Side-chain replacements in a nanobody against a Gordonia TY-Chap protein

The starting design is a 118-residue nanobody modelled against a largely helical surface of the TY-Chap C-terminal domain-containing protein from Gordonia. Structures and outcomes alike come from a prediction model, with nothing measured in an assay.

Target sequence, possibly one domain of the protein: MPSRIAALGNHDAATLTGYLEVCDDQWEHWQSMVNTARLAGADPRSIRLYDSEAAYWSRFAEMLRVAIAEVEASNRRAGRRRTA

Starting nanobody: ELQLVESGGGLVQAGGSLTVSCAASGFTLSDYFMHWSRQAPGKERELVATIYIRRGIEYADTVKGRFTISRDNAKNTLYLQMNSLKPEDTAMYYCARTNFGFSGEIYWGQGTQVTVSG

Modelled complex:
Amino acid sequence: MPSRIAALGNHDAATLTGYLEVCDDQWEHWQSMVNTARLAGADPRSIRLYDSEAAYWSRFAEMLRVAIAEVEASNRRAGRRRTA
Amino acid sequence: ELQLVESGGGLVQAGGSLTVSCAASGFTLSDYFMHWSRQAPGKERELVATIYIRRGIEYADTVKGRFTISRDNAKNTLYLQMNSLKPEDTAMYYCARTNFGFSGEIYWGQGTQVTVSG
């Protein structure tokens, strides 16, 4: 596990969902730059740089999705023990 | 299998309105950037409108204020409402999906003809 995922496990699901929304917005920003540049026939180097930025945000979003799933699963287990 | 099927084209008088549709299958429309483009005989394809996932909508200057792109996620269908039509709007209208990434592909429908007389 990357250290960022372990650190994210210290946050509640709502906070992590807020971070995920930021990542998805950033990913879409950079993908819109790719799309526009590709349709305009821009320099391939610029398109690759924009796509590289999008990939970074996509990877971080995936780390957040894993962390959210883990927090939600842990909360369900803790809730069941309390109610039993 | 991915499909884009346009419909709703036809003959309309100048000043009139028409809505064209694009039924998508094999993928979820709202997960991608979706476009309408058009091509008149002997001319290059022109991007008309784009609807993004979260960042809204863009139009070509030639259609701003007259055309509206929208989608119905329950029907997985893209729409183009065209108002105040002009003879210059006569073209084959295509919906398209662009893939993400540096070398992303563009998937086109077969097109639907819009002809504006008068």
């Amino acid at each position: 596990m990357p250290s960022r995922i372990a650190a994210l496990g210290n946050h509640d699901a709502a906070t992590l969902t807020g971070y995920l929304e930021v990542c998805d917005d950033q990913w879409e920003h950079w993908q819109s730059m790719v799309n526009t540049a590709r349709l305009a026939g821009a320099d391939p180097r610029s398109i690759r740089l924009y796509d590289s930025e999008a990939a970074y945000w996509s990877r971080f979003a995936e780390m957040l999705r894993v962390a959210i799933a883990e927090v939600e699963a842990s909360n369900r287990r803790a809730g069941r023990r309390r109610t039993a | 299998e991915l499909q884009l099927v346009e419909s709703g084209g036809g003959l309309v008088q100048a000043g009139g309105s028409l809505t064209v549709s694009c039924a998508a299958s094999g993928f979820t429309l709202s997960d991608y950037f979706m476009h309408w483009s058009r091509q008149a005989p002997g001319k290059e394809r022109e991007l008309v409108a784009t609807i993004y996932i979260r960042r809204g909508i863009e139009y070509a200057d030639t259609v701003k204020g007259r055309f509206t792109i929208s989608r119905d996620n329950a029907k997985n269908t893209l729409y183009l409402q065209m108002n105040s039509l002009k003879p210059e709007d006569t073209a084959m209208y295509y919906c398209a999906r662009t893939n993400f990434g540096f070398s992303g592909e563009i998937y086109w429908g077969q097109g639907t003809q819009v002809t504006v007389s008068g």

Numbering runs sequentially along each chain, without an antibody scheme. The nanobody's F33, in CDR1, lies across target E28, Q31, S32 and N35. CDR2 gathers around target E28, offering backbone hydrogen bonds and a salt bridge from R54. In CDR3, T98 hydrogen-bonds to target N35, F100 rests on target W27 and Q31, and the backbone bonds to target Q31 and R38, while F102 reaches target P44, I47, R48 and D51. Framework L47 leans on target L39.

The first step, Y52A in CDR2, ranks better than the start and becomes the baseline. The tyrosine lay against target S32, whereas alanine meets target E28. Binder F33, H35 and L47 gain contacts with target W27, N35 and T36, respectively, although binder R55 loses its packing and N99 its backbone bond to target R38. Removing the ring may let the nanobody settle more snugly along the helix.

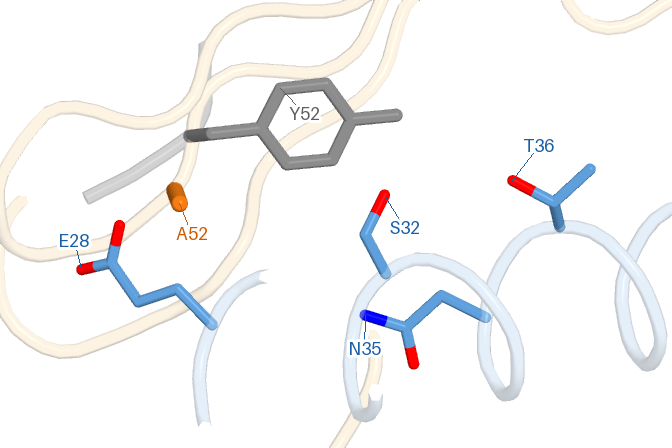
Y52A near target E28, S32, N35 and T36, with the old side chain gray, the new one orange and target residues blue. Each close-up shows one of several predicted models, with close polar atoms joined by dashes; the text counts only contacts that most of the models share.

G101L, in CDR3, is expected to reduce affinity and is set aside. The glycine backbone hydrogen-bonds to target Q31, but with leucine the bond goes to target R38 instead. The loop probably has to shift to accommodate a side chain.

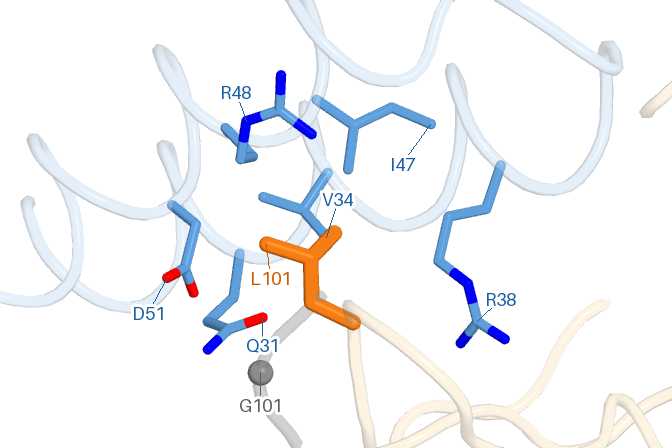
G101L with target Q31, V34, R38, I47, R48 and D51.

With I53Y in CDR2, the modelled interaction gets far weaker, so isoleucine stays. It makes a nonpolar contact with target W27, and the tyrosine variant cannot be placed reliably on the target. A longer, rigid ring may not fit beside the indole.

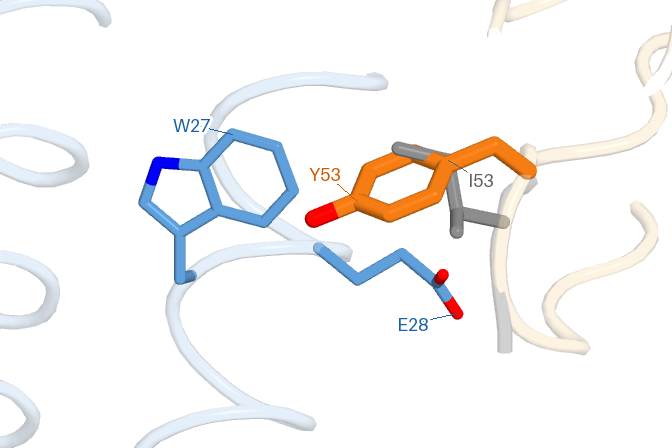
I53Y beside target W27 and E28.

Next door, R54H ranks far worse than the baseline. Arginine forms salt bridges with target D24 and D25, and its backbone bonds to target E28. The histidine variant has no dependable docking arrangement to inspect, but a shorter, mostly uncharged side chain would be a poor partner for this acidic patch.

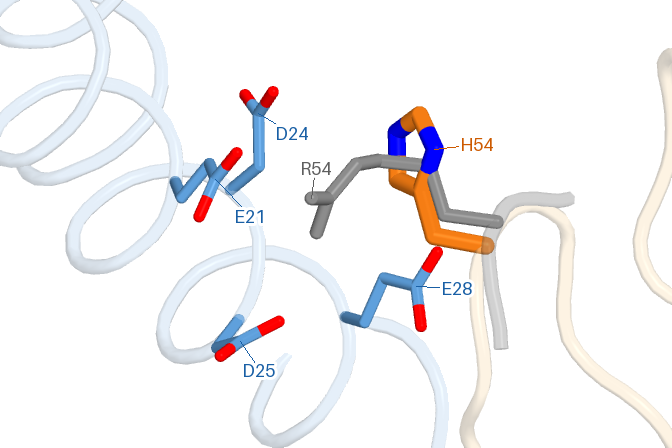
R54H among target E21, D24, D25 and E28.

F102P, in CDR3, is predicted to be beneficial and joins Y52A in the baseline. Phenylalanine lay against target I47, R48 and D51. Proline retains only the D51 packing, along with the backbone bond to target R38, so the contacts alone do not explain the gain. The loop may benefit from being stiffer, or simply from carrying less bulk.

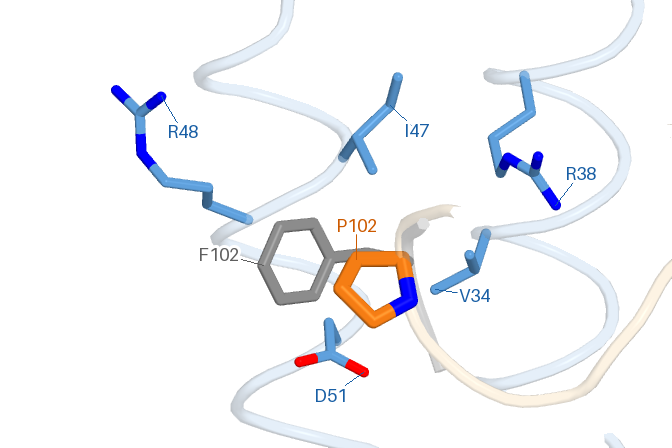
F102P with target V34, R38, I47, R48 and D51.

Further along CDR3, G104A is expected to give a much weaker binder and is dropped. Glycine bonds to target R38 through its backbone, while alanine only grazes that residue. Binder G101 also loses its bond to target Q31, and binder P102 and I106 lose their packing on target D51 and R38, respectively. Such widespread change from a methyl group suggests that the loop needs glycine's small size or backbone freedom here.

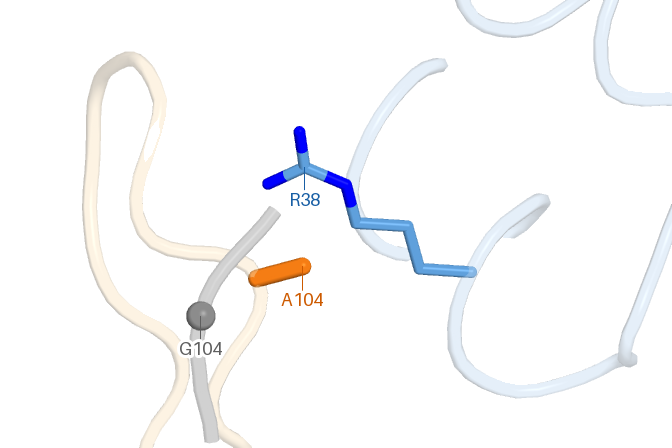
G104A beside target R38.

S103G ranks far worse, leaving the baseline unchanged. Serine makes only glancing contact with target R38, and glycine has no consistent partner. Binder F33 and F100 gain some packing, but binder A52 parts from target E28 and the bond from binder G101 to target Q31 disappears. Serine may therefore matter mainly for the shape of CDR3, which glycine could loosen.

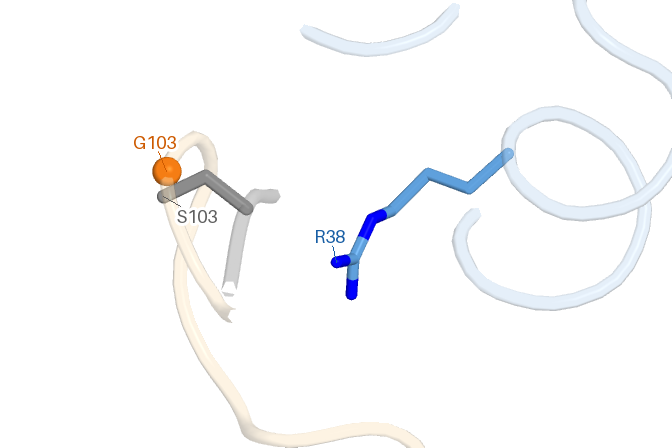
S103G next to target R38.

Back in CDR2, A52W is predicted to be strongly deleterious, and alanine is retained. Alanine sits against target E28, whereas the tryptophan variant finds no convincing position on the target. Taken with Y52A, this suggests that the helix approaches too closely to welcome a large aromatic group.

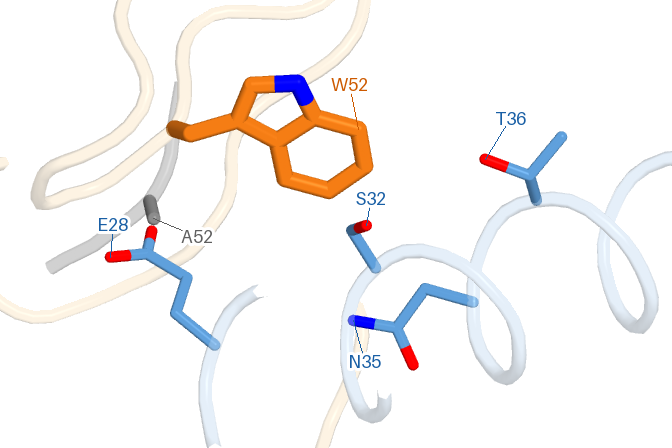
A52W facing target E28, S32, N35 and T36.

The nearby replacement T50R is expected to reduce affinity sharply and is not kept. Threonine just brushes target S32, and with arginine the model gives no trustworthy complex. A light contact need not mean spare room, and a long, charged side chain may be hard to bury here.

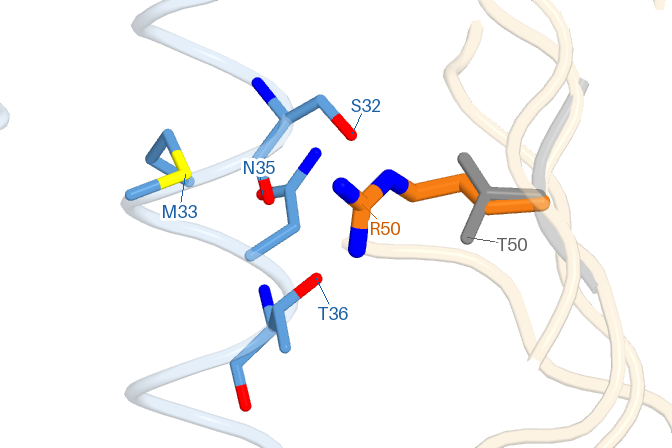
T50R laid onto the earlier design's pose, with target S32, M33, N35 and T36.

S103Q ranks worse, so serine remains. Both side chains only skim target R38. As with S103G, binder F100 gains packing on target Q31 while binder G101 loses its backbone bond to that residue. Both a smaller and a larger residue thus disturb the same bond, consistent with serine supporting the loop's conformation.

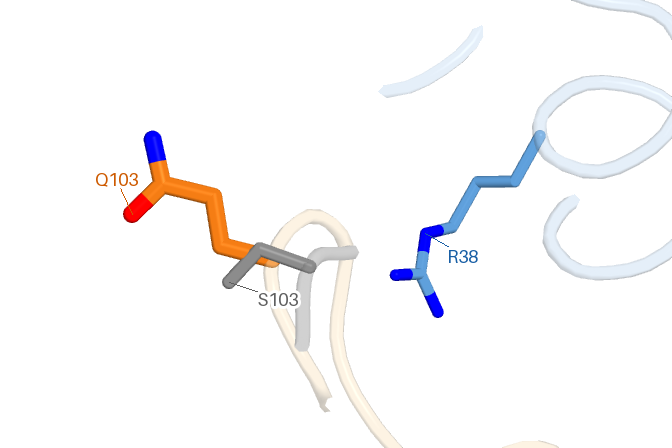
S103Q next to target R38.

In CDR1, F33I makes the modelled interaction much weaker and is discarded. The baseline phenylalanine spans target W27, E28, Q31 and S32, covering neighbouring turns of the helix. The isoleucine variant's placement is uncertain, but its shorter, branched side chain presumably cannot supply the same broad, flat surface.

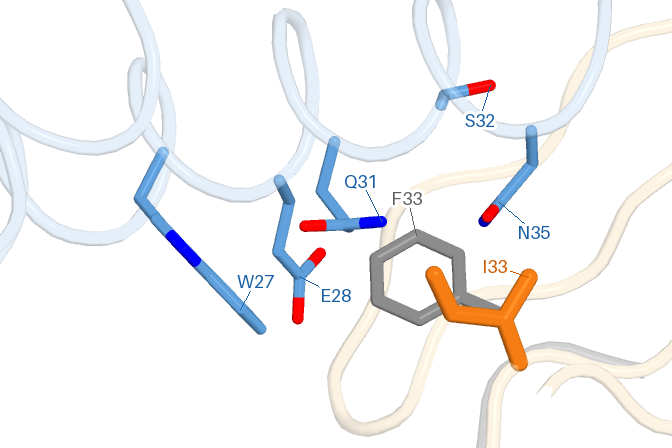
F33I laid onto the earlier design's pose, with target W27, E28, Q31, S32 and N35.

F100A, in CDR3, is expected to enhance affinity and is carried forward with Y52A/F102P. Alanine touches target W27 just as phenylalanine did, and no contact changes elsewhere, so there is no evident cause at the interface. The ring seems dispensable, and removing it may relieve crowding.

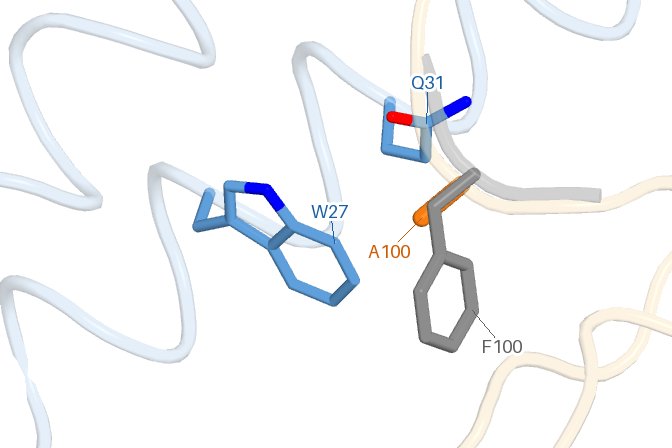
F100A beside target W27 and Q31.

Against this new baseline, G101T ranks far worse and is rejected. As with leucine, the backbone bond moves from target Q31 to R38. Binder A100 and P102 gain backbone bonds to target Q31 and R38, respectively, and binder F33 gains contact with target N35. These additions do not compensate, perhaps because a branched residue strains a turn suited to glycine.

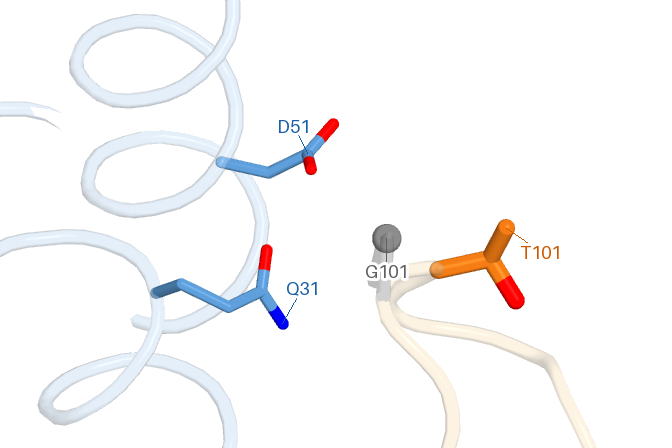
G101T with target Q31 and D51.

T98W, at the base of CDR3, is predicted to be highly deleterious, and threonine stays. It hydrogen-bonds to target N35 while nestling against N35 and L39. Tryptophan yields no reliable complex, plausibly because it removes the hydroxyl and forces a large ring into a close-fitting site.

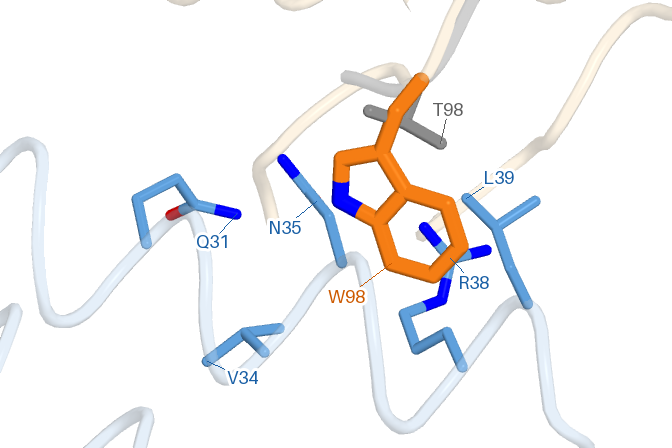
T98W among target Q31, V34, N35, R38 and L39.

The T98F variant is also expected to be a far weaker binder than the baseline, and it too lacks a well-defined placement. Phenylalanine is smaller than tryptophan, but it is still bulky and cannot reproduce threonine's hydrogen bond to target N35. These two replacements do not separate the cost of added size from that of the lost bond.

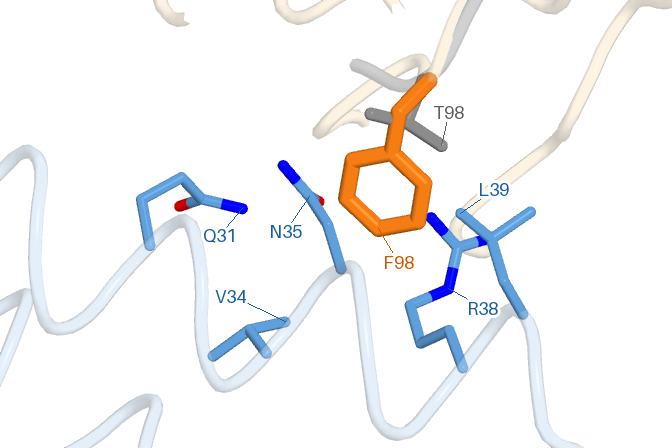
T98F among target Q31, V34, N35, R38 and L39.

P102A is predicted to be neutral, so the baseline keeps proline. Both residues touch target D51, and alanine adds a backbone bond to target R38 that proline lacks in the current baseline. Binder R55 gains a salt bridge to target E21, while binder T98 loses contact with target L39. Since alanine does about as well, the earlier benefit of F102P probably owes more to shedding the phenyl ring than to proline's rigidity.

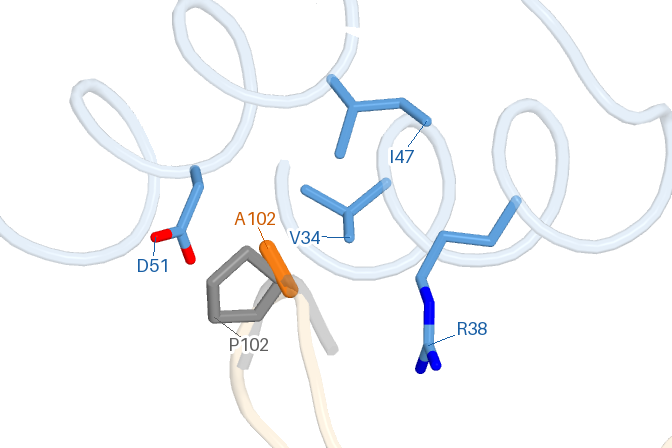
P102A with target V34, R38, I47 and D51.

With G101Y, the modelled interaction gets far weaker, and glycine is retained. The backbone bond to target Q31 is lost, and tyrosine makes only marginal contact with target Q31 and R38, although binder F33 gains packing on target N35. Leucine, threonine and tyrosine all give up the same bond, which points to a need for glycine itself.

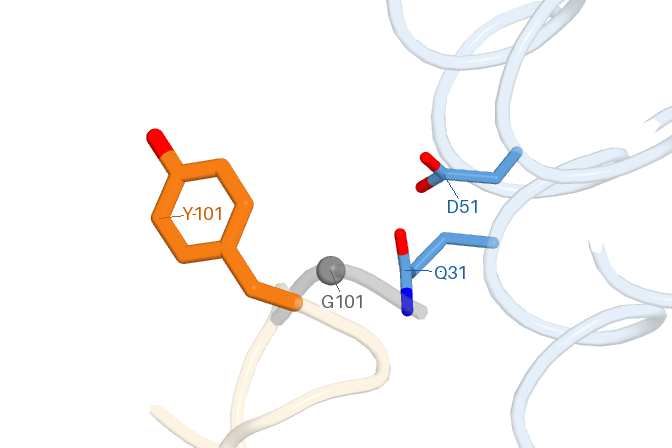
G101Y with target Q31 and D51.

The best design in the series is Y52A/F100A/F102P. It ranks far better than the start, and its interface is predicted with moderate confidence.

Final nanobody: ELQLVESGGGLVQAGGSLTVSCAASGFTLSDYFMHWSRQAPGKERELVATIAIRRGIEYADTVKGRFTISRDNAKNTLYLQMNSLKPEDTAMYYCARTNAGPSGEIYWGQGTQVTVSG

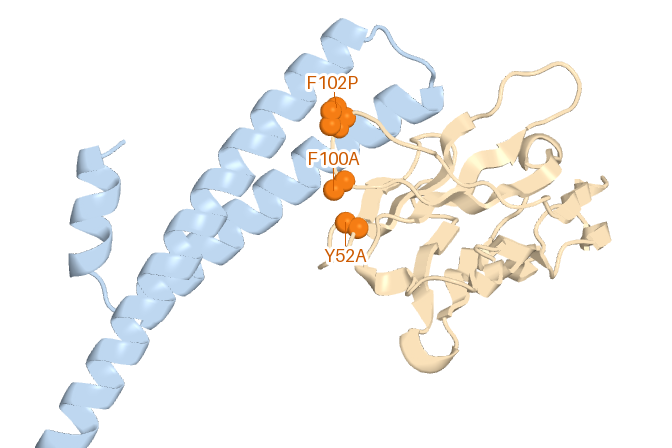
The whole final complex, with the target pale blue, the binder pale orange and the side chains that differ from the start as orange spheres.

The predictions favor a binder that lies close along the target's helical surface from D24 to L39. On the binder, that means an aromatic F33 spanning the helix, an aliphatic I53 against target W27, and a small, hydrogen-bonding T98 at target N35. The acidic end suits a long, positive R54, which pairs with target D24 and D25 while the CDR2 backbone holds target E28. At the other end, binder H35, L47, I106 and W108 surround target L39, though no replacement tests their importance.

Around these anchors, the predictions favor small binder residues: alanine at 52 and 100, and proline or alanine at 102. Glycines at 101 and 104 appear to let the backbone bond to target Q31 and R38, with serine preferred at 103. The changes to avoid are large aromatics at binder positions 52, 53, 98, 100 and 102, arginine at 50, a side chain on either glycine, and loss of the F33 ring or the R54 charge. Every replacement that improves the ranking here removes an aromatic ring, which suggests that a close fit matters more to this target than added bulk.